Side-chain changes in a minibinder against EsxD

The binder covers a long, mostly helical surface of EsxD, a type VII secretion protein from Mycobacteriaceae. Leucine, methionine, alanine and glycine make much of this surface nonpolar, with tyrosines, histidines, lysines and small polar residues set among them.

Target sequence: MALLQVTPEMMRSTAQKIETALEHATVIANQYLANHEAMGAAWQGDGYMSSTNTAGKVQHGLVQATTYGNHLKDGLIKAAMMMEQHEMDASHSFSSFGAVST

The binder has 86 residues and meets the target with three helices and the loops between them.

Starting binder sequence: MEEEAEKLWKQIDDVANNSDDPDKLFSLLRRYARITVEALKDGKETTDENYDLDKEAPDSDEAEEARDAIIDALDEFEDLVAEVVN

This is the structural model for those sequences.
């Protein structure tokens, strides 16, 4: 039986992991999109047009992942700040969660 | 799902900026995470389908890596959300 208690440290850790994953995906997806655009200067035709449609869907997926990921990251950081402030307001009571897990 | 996520985000933004209720904010964030993971999985399926059609494009190795990075970000996002939700 686990009554899950979420700590500010867990929220911040999760937000950092999300940011790192999005940075990795952004770098690679942007490199793909840049390479595809550069190929358009030299490569024309039905193959390039099909490739352009797929590149647009990659761009859309990147935008979507970035939007949702950044929203969650920002929200988790704000939630952590609120919980940290409540812990500080309780002052001298590290144990507002009793033995807070680290 | 995109409409549901947008409405939920507006509620989250309001709670985050206009209240001092971290438990409510976290509850909304857990729901947002679940909804957005489902939306990203739908987008992943669409990308996978068209990526196979684009195998003849120049720099296909880099295109495959970019697709895999998006998929990896989706999987890591879902894993991180599950860590928070648990």
């Amino acid at each position: 039986m686990a009554l899950l208690q979420v700590t500010p440290e867990m929220m911040r850790s999760t937000a950092q992991k999300i940011e790192t994953a999005l940075e990795h995906a952004t770098v690679i997806a942007n490199q793909y999109l840049a390479n595809h655009e550069a190929m358009g200067a030299a490569w024309q035709g039905d193959g390039y047009m099909s490739s352009t449609n797929t590149a647009g869907k990659v761009q859309h997926g990147l935008v979507q992942a970035t939007t949702y990921g950044n929203h969650l990251k920002d929200g988790l950081i704000k939630a952590a700040m609120m919980m940290e402030q409540h812990e500080m307001d309780a002052s001298h009571s590290f144990s507002s969660f009793g033995a807070v897990s680290t | 799902m995109e409409e549901e996520a947008e409405k939920l985000w507006k509620q989250i933004d309001d709670v985050a900026n206009n209240s001092d209720d971290p438990d409510k904010l976290f509850s909304l964030l857990r729901r947002y995470a679940r909804i957005t993971v489902e939306a990203l999985k739908d987008g992943k399926e669409t990308t996978d389908e068209n990526y196979d059609l684009d195998k003849e494009a120049p720099d296909s190795d880099e295109a495959e890596e970019a697709r895999d990075a998006i998929i990896d970000a989706l999987d890591e996002f879902e894993d991180l959300v599950a860590e928070v939700v648990n």

All structures and binding effects described here come from computation, and none has been measured. Each mutant is compared with the baseline, the best design so far, which at first is the starting sequence.

1. What does T47I do in the binder's loop between helices 2 and 3? Prediction: The change is predicted to be neutral. Binder Thr47 only grazes target Lys57 and Val58, while isoleucine settles against Lys57. A nonpolar side chain can suit the carbon stem of a lysine, but the closer contact brings no clear benefit, and the baseline keeps threonine.

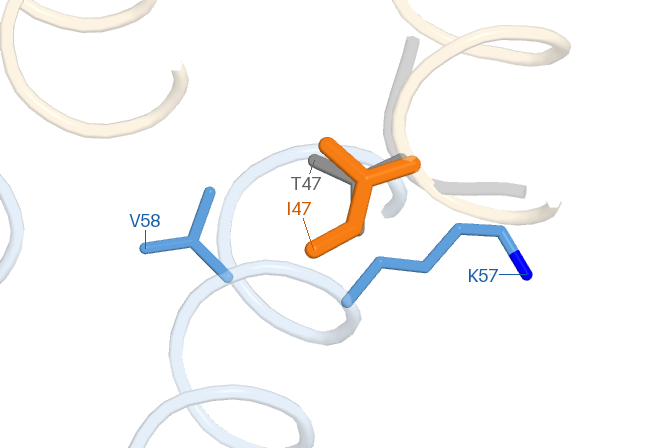
T47I is shown near target Lys57 and Val58, with the old side chain in gray, the new one in orange and target residues in blue. Throughout, dashed lines are the polar contacts of just the one model drawn; a bond that most other predictions lack is treated as absent in the text.

2. How does W9L, in helix 1, compare with the baseline? Prediction: This mutant is expected to be a weaker binder. Binder Trp9 rests against target His71, whereas the leucine cannot be placed with confidence. The broad indole ring plausibly offers the histidine a surface that a smaller, aliphatic side chain cannot match. Trp9 stays.

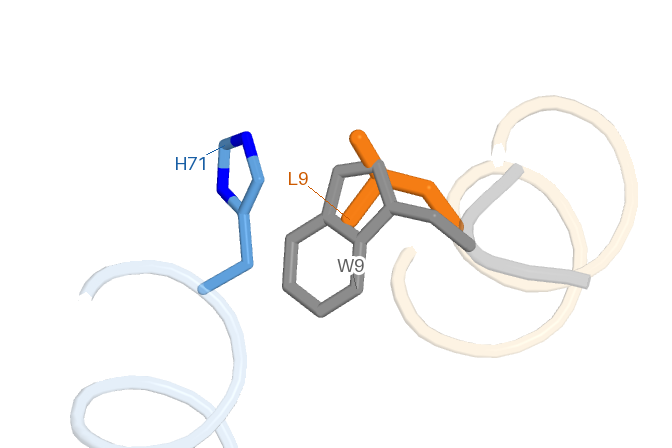
W9L is shown beside target His71.

3. What follows from L53S, in the long loop after helix 2? Prediction: The change is computed to be strongly unfavorable. Binder Leu53 makes only glancing contact with target Ser50, and the position of the serine is uncertain. So light a contact does not explain so large a loss, although leucine's nonpolar bulk may help organize the loop. The baseline is unchanged.

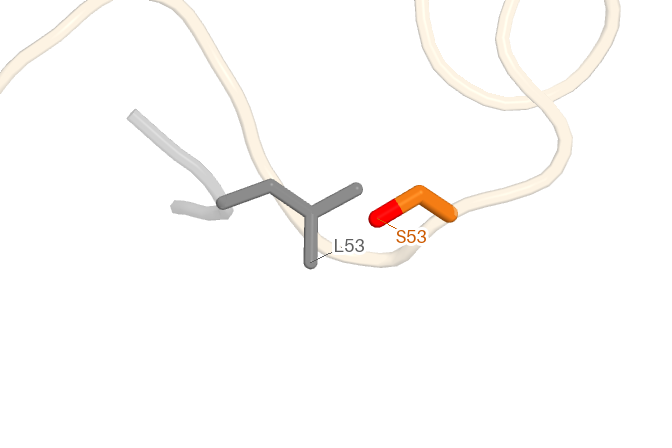
L53S is shown with the mutant laid onto the earlier design's pose and no target residue close enough to draw.

4. Does L40A, in helix 2, alter binding? Prediction: The mutant is expected to bind about as well as the baseline. Binder Leu40 lies against target Ala65, while alanine has no consistent target contact. Elsewhere, binder Ile35 meets target Tyr68 and binder Val81 meets target Leu72, which may offset the loss. The baseline retains Leu40.

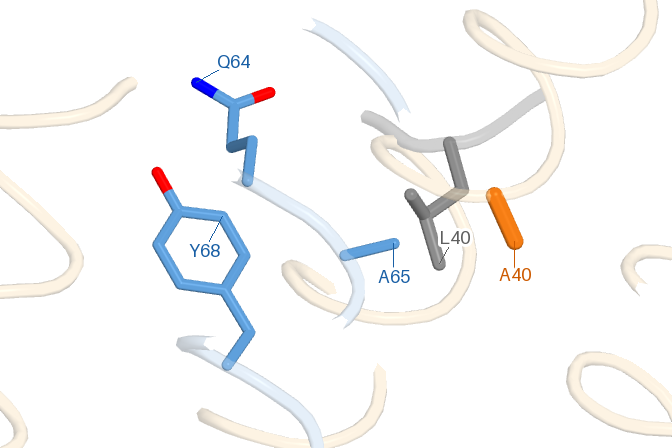
L40A is shown with target Gln64, Ala65 and Tyr68.

5. What is the effect of N50F in the long loop? Prediction: This change is predicted to be beneficial. Binder Asn50 just brushes target Asn53 and Thr54, whereas phenylalanine lies against target Lys57. Binder Leu74 also gains contact with target Ala65, while binder Ala57 loses target Trp43. The ring may help by covering the nonpolar part of the lysine side chain. N50F is carried forward.

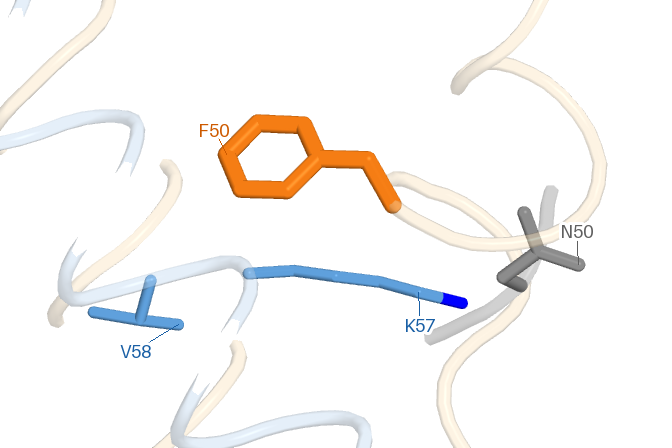
N50F is shown near target Lys57 and Val58, with the old binder laid onto the new pose.

6. How does D20Y fare in the loop between helices 1 and 2? Prediction: A weaker binder is expected. In the baseline, binder Asp20 makes light contact with target Met82 and His86. Tyrosine presses against both and forms a hydrogen bond to His86, and binder Phe26 gains contact with target Val6. These added contacts do not explain the result, and they show that a fuller interface need not be favored. Asp20 is kept.

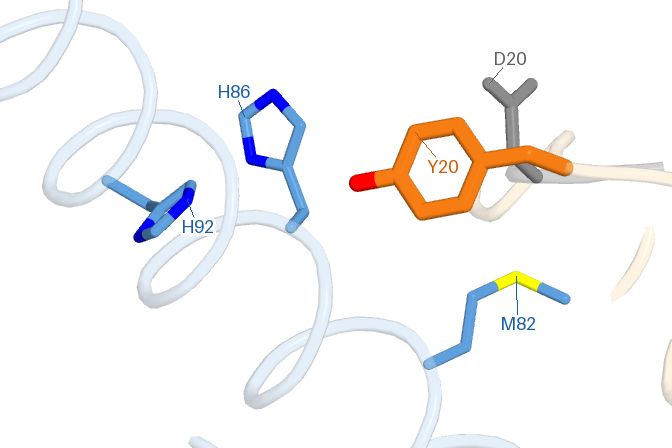
D20Y is shown with target Met82, His86 and His92.

7. What happens with F50H in the long loop? Prediction: Histidine is computed to be unfavorable. Binder Phe50 rests on target Lys57, but histidine sits among target Tyr32, Ser51, Thr54 and Ala55, hydrogen bonding to Tyr32 and to both the side chain and backbone of Ser51. The binder shifts, gaining contacts with target Tyr68 but losing the hydrogen bonds from its Asp54 and Asp59 to target Ser50 and Ser51, respectively. The polar ring may draw the loop into a less suitable arrangement. Phe50 remains.

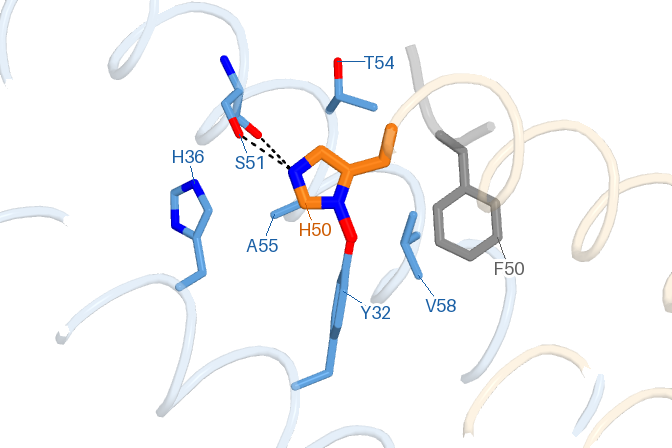
F50H is shown near target Tyr32, Ser51, Thr54 and Ala55, with the old binder laid onto the new pose.

8. How does F26L, in helix 2, affect the design? Prediction: The mutant is expected to be a stronger binder. Binder Phe26 contacts target Leu76, while leucine nestles against target Met11 and Ala79. Binder Val81 also gains target Leu72, and binder Val84 loses target Val6. Both side chains are nonpolar, so the advantage probably comes from how the smaller, branched one fits this patch. F26L joins N50F in the baseline.

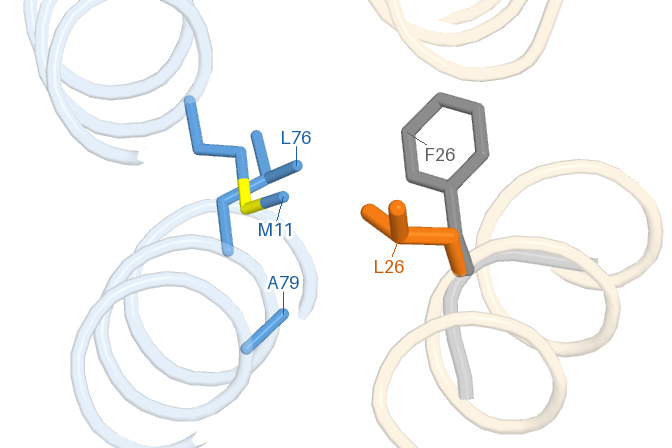
F26L is shown among target Met11, Leu76 and Ala79.

9. What does I70R do in helix 3? Prediction: The change is predicted to be highly deleterious. Binder Ile70 fits against target Gly61 and Leu62, whereas arginine lies along target Tyr32 and hydrogen bonds to it. The binder moves, and despite new contacts elsewhere, its Leu25, Glu49 and Leu53 lose target Met82, Lys57 and Thr54, respectively. Glycine leaves a shallow hollow on a helix, and a long, charged side chain probably cannot reproduce isoleucine's fit there. The baseline stands.

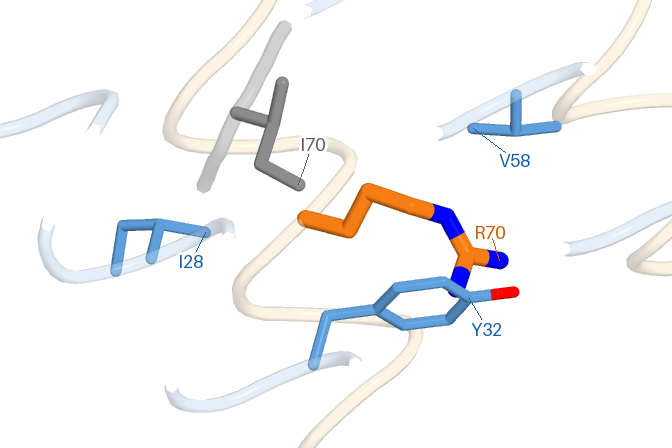
I70R is shown near target Ile28, Tyr32 and Val58, with the old binder laid onto the new pose.

10. What about I70V at the same position? Prediction: This mutant is expected to be a much weaker binder. Valine touches target Ala29 in place of Gly61 and Leu62. The pose shifts, bringing binder Ala5 and Ala39 onto target Tyr68 but separating binder Leu26 from target Ala79 and binder Leu29 from target Leu72. Valine is only a methylene group smaller than isoleucine, which suggests that nonpolar character is insufficient without the same reach and shape. Ile70 is retained.

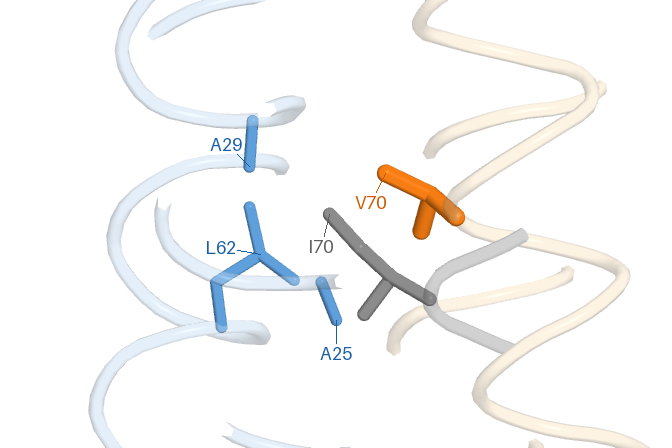
I70V is shown near target Ala25, Ala29 and Leu62, with the old binder laid onto the new pose.

11. How does T36I, in helix 2, compare? Prediction: The change is computed to be unfavorable. Threonine and isoleucine both lie against target Tyr68, but in the mutant binder Leu74 loses its own contact with that ring. The larger side chain may disturb the way helices 2 and 3 share the tyrosine. Thr36 stays in the baseline.

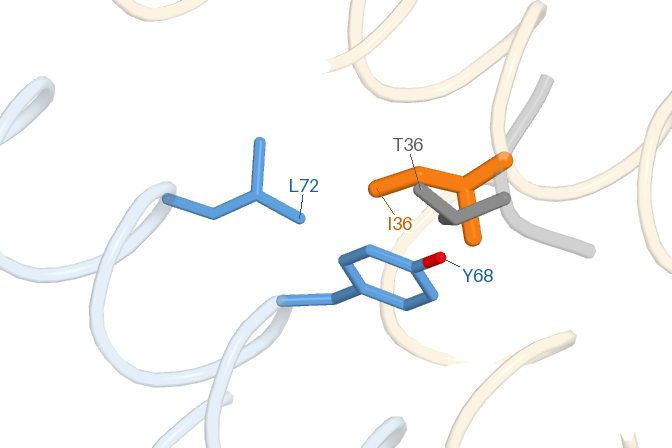
T36I is shown with target Tyr68 and Leu72.

12. What is the outcome of L53T in the long loop? Prediction: Threonine is predicted to be deleterious. In the current baseline, binder Leu53 leans on target Thr54 and Lys57, while threonine only skims target Ser50. Binder Asp54 gains contact with target Ser51, but binder Asp59 loses its hydrogen bond to that serine, and binder Glu49 leaves target Lys57. Together with L53S, this suggests that a small hydroxyl-bearing side chain supports the loop less well than leucine, which is kept.

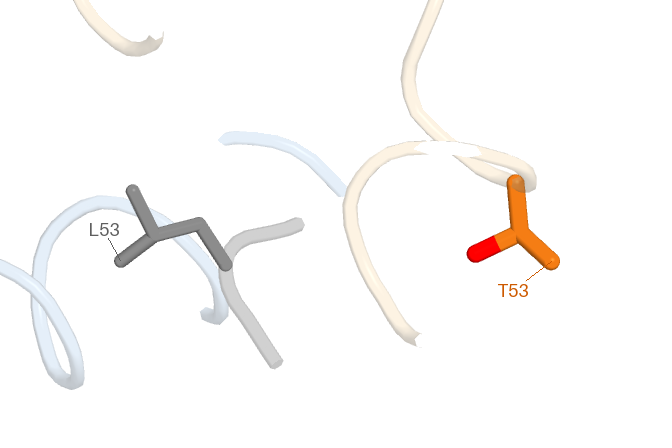
L53T is shown with the old binder laid onto the new pose and no target residue close enough to draw.

13. What follows from E62D, early in helix 3? Prediction: A far weaker binder is expected. Binder Glu62 lies against target Tyr32, whereas aspartate holds no steady contact with the target. The binder shifts, and its Asp13 gains a salt bridge to target Lys78, but its long loop loses contacts with target Ser50, Ser51 and Lys57. Since the charge is unchanged, glutamate's extra length is the likely reason it suits this site. Glu62 remains.

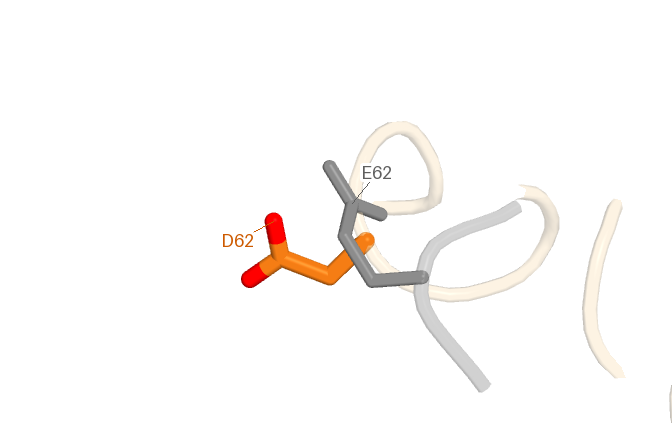
E62D is shown with the old binder laid onto the new pose and no target residue within drawing range.

14. Does V15F, in helix 1, alter binding? Prediction: The change is computed to be favorable. Binder Val15 scarcely reaches target Met82, and phenylalanine has no consistent target partner. Elsewhere, binder Pro22 gains target Ala79 and binder Val84 gains target Val6, while binder Ala57 loses target Ser51. Direct contact does not explain the gain, though the ring might adjust how the binder's helices sit together. V15F is carried forward with N50F and F26L.

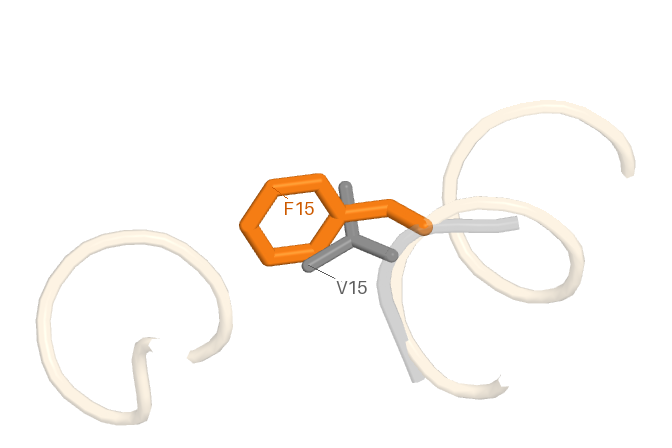
V15F is shown with no target residue close enough to draw.

15. How does D54Q fare in the long loop? Prediction: It is predicted to be strongly deleterious. Binder Asp54 sits against target Ser50, while glutamine contacts target Ser51 and Thr54 instead. Farther away, target Gln64 trades binder Glu2 for binder Leu40, and binder Val84 moves from target Met10 to Thr14. A short carboxylate may suit this hydroxyl-rich patch better than a longer amide, but the mutant does not separate charge from length. Asp54 is kept.

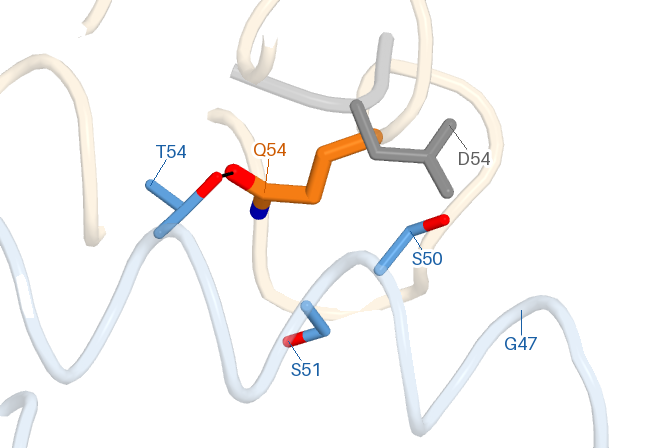
D54Q is shown with target Gly47, Ser50, Ser51 and Thr54.

16. What does Y51Q do in the same loop? Prediction: The effect is computed to be neutral. Neither tyrosine nor glutamine at binder position 51 keeps a regular contact with the target, which may be why the exchange is tolerated. Neighboring binder Phe50 picks up contact with target Lys57 without a clear advantage. The baseline keeps Tyr51.

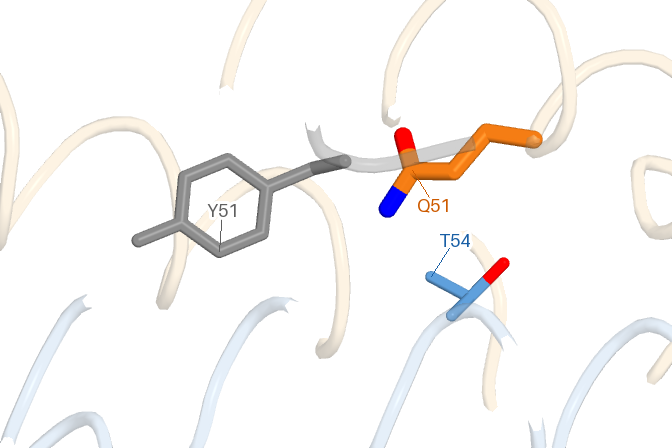
Y51Q is shown near target Thr54, with the old binder laid onto the new pose.

17. What is the effect of I70L in helix 3? Prediction: The mutant is expected to be a much weaker binder. In this baseline, binder Ile70 fits among target Ala29, Gly61 and Leu62, whereas leucine merely brushes target Val58. Binder Leu26 and Leu40 gain contacts, but binder Leu53 loses target Thr54, binder Leu74 loses target Ala65, and binder Asp59 loses its hydrogen bond to target His36. Leucine and isoleucine are isomers, so the position of the branch appears to matter as well as size. Ile70 stays.

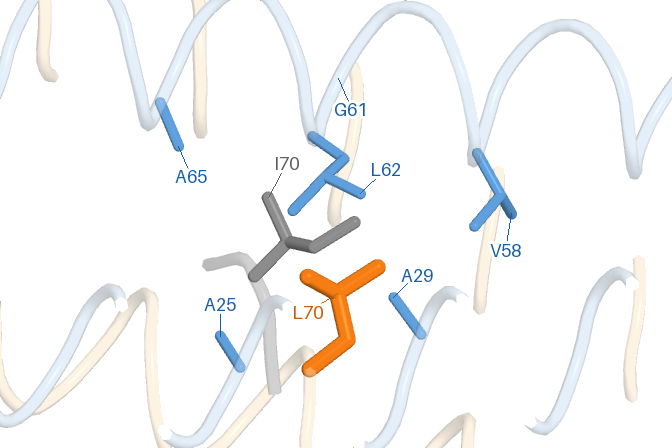
I70L is shown among target Ala25, Ala29, Val58, Gly61, Leu62 and Ala65.

The best design in the series is V15F+F26L+N50F. It is expected to be a much stronger binder than the starting design, and its interface is modelled with confidence.

Final binder sequence: MEEEAEKLWKQIDDFANNSDDPDKLLSLLRRYARITVEALKDGKETTDEFYDLDKEAPDSDEAEEARDAIIDALDEFEDLVAEVVN

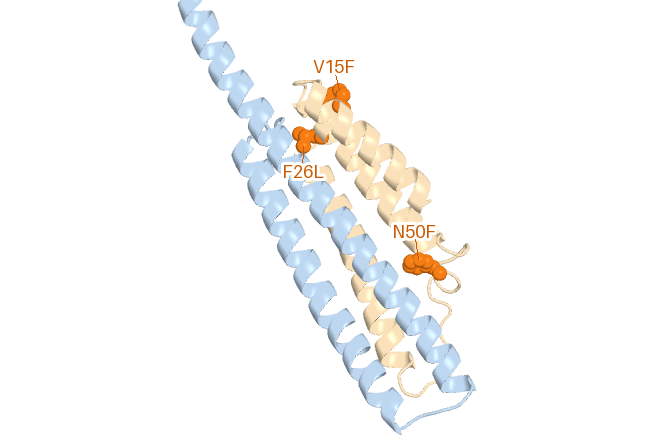
The whole final complex is shown with the target in pale blue, the binder in pale orange and the side chains that differ from the start as orange spheres.

Against EsxD, the predictions favor closely fitted nonpolar side chains along the target's helices. In binder helix 2, Pro22, Leu25, Leu26 and Leu29 cover the target from Leu72 to His86, with leucine preferred to phenylalanine at position 26. In helix 3, binder Phe77 and Leu80 cover the area around target Ile18, and position 70 favors isoleucine against target Ala29, Gly61 and Leu62. The target's rings are also well covered: His71 by binder Trp9 and Tyr32, Tyr68 by binder Thr36 and Leu74, and the target's own Tyr32 by binder Glu62. Among the side chains compared, these sites favor a large aromatic at binder position 9, compact threonine at 36 and the longer acid at 62.

In the binder's loops, the predictions favor aspartate at 20 and 54, leucine at 53 and phenylalanine at 50, although that ring's contact with target Lys57 does not persist in every model. Phenylalanine at binder position 15 seems to help indirectly, while positions 40, 47 and 51 tolerate the changes tried. The predictions argue against small polar residues at 53, histidine at 50, tyrosine at 20, glutamine at 54 and arginine at 70. They also discourage treating similar side chains as interchangeable, since I70V, I70L and E62D each carry a large computed cost.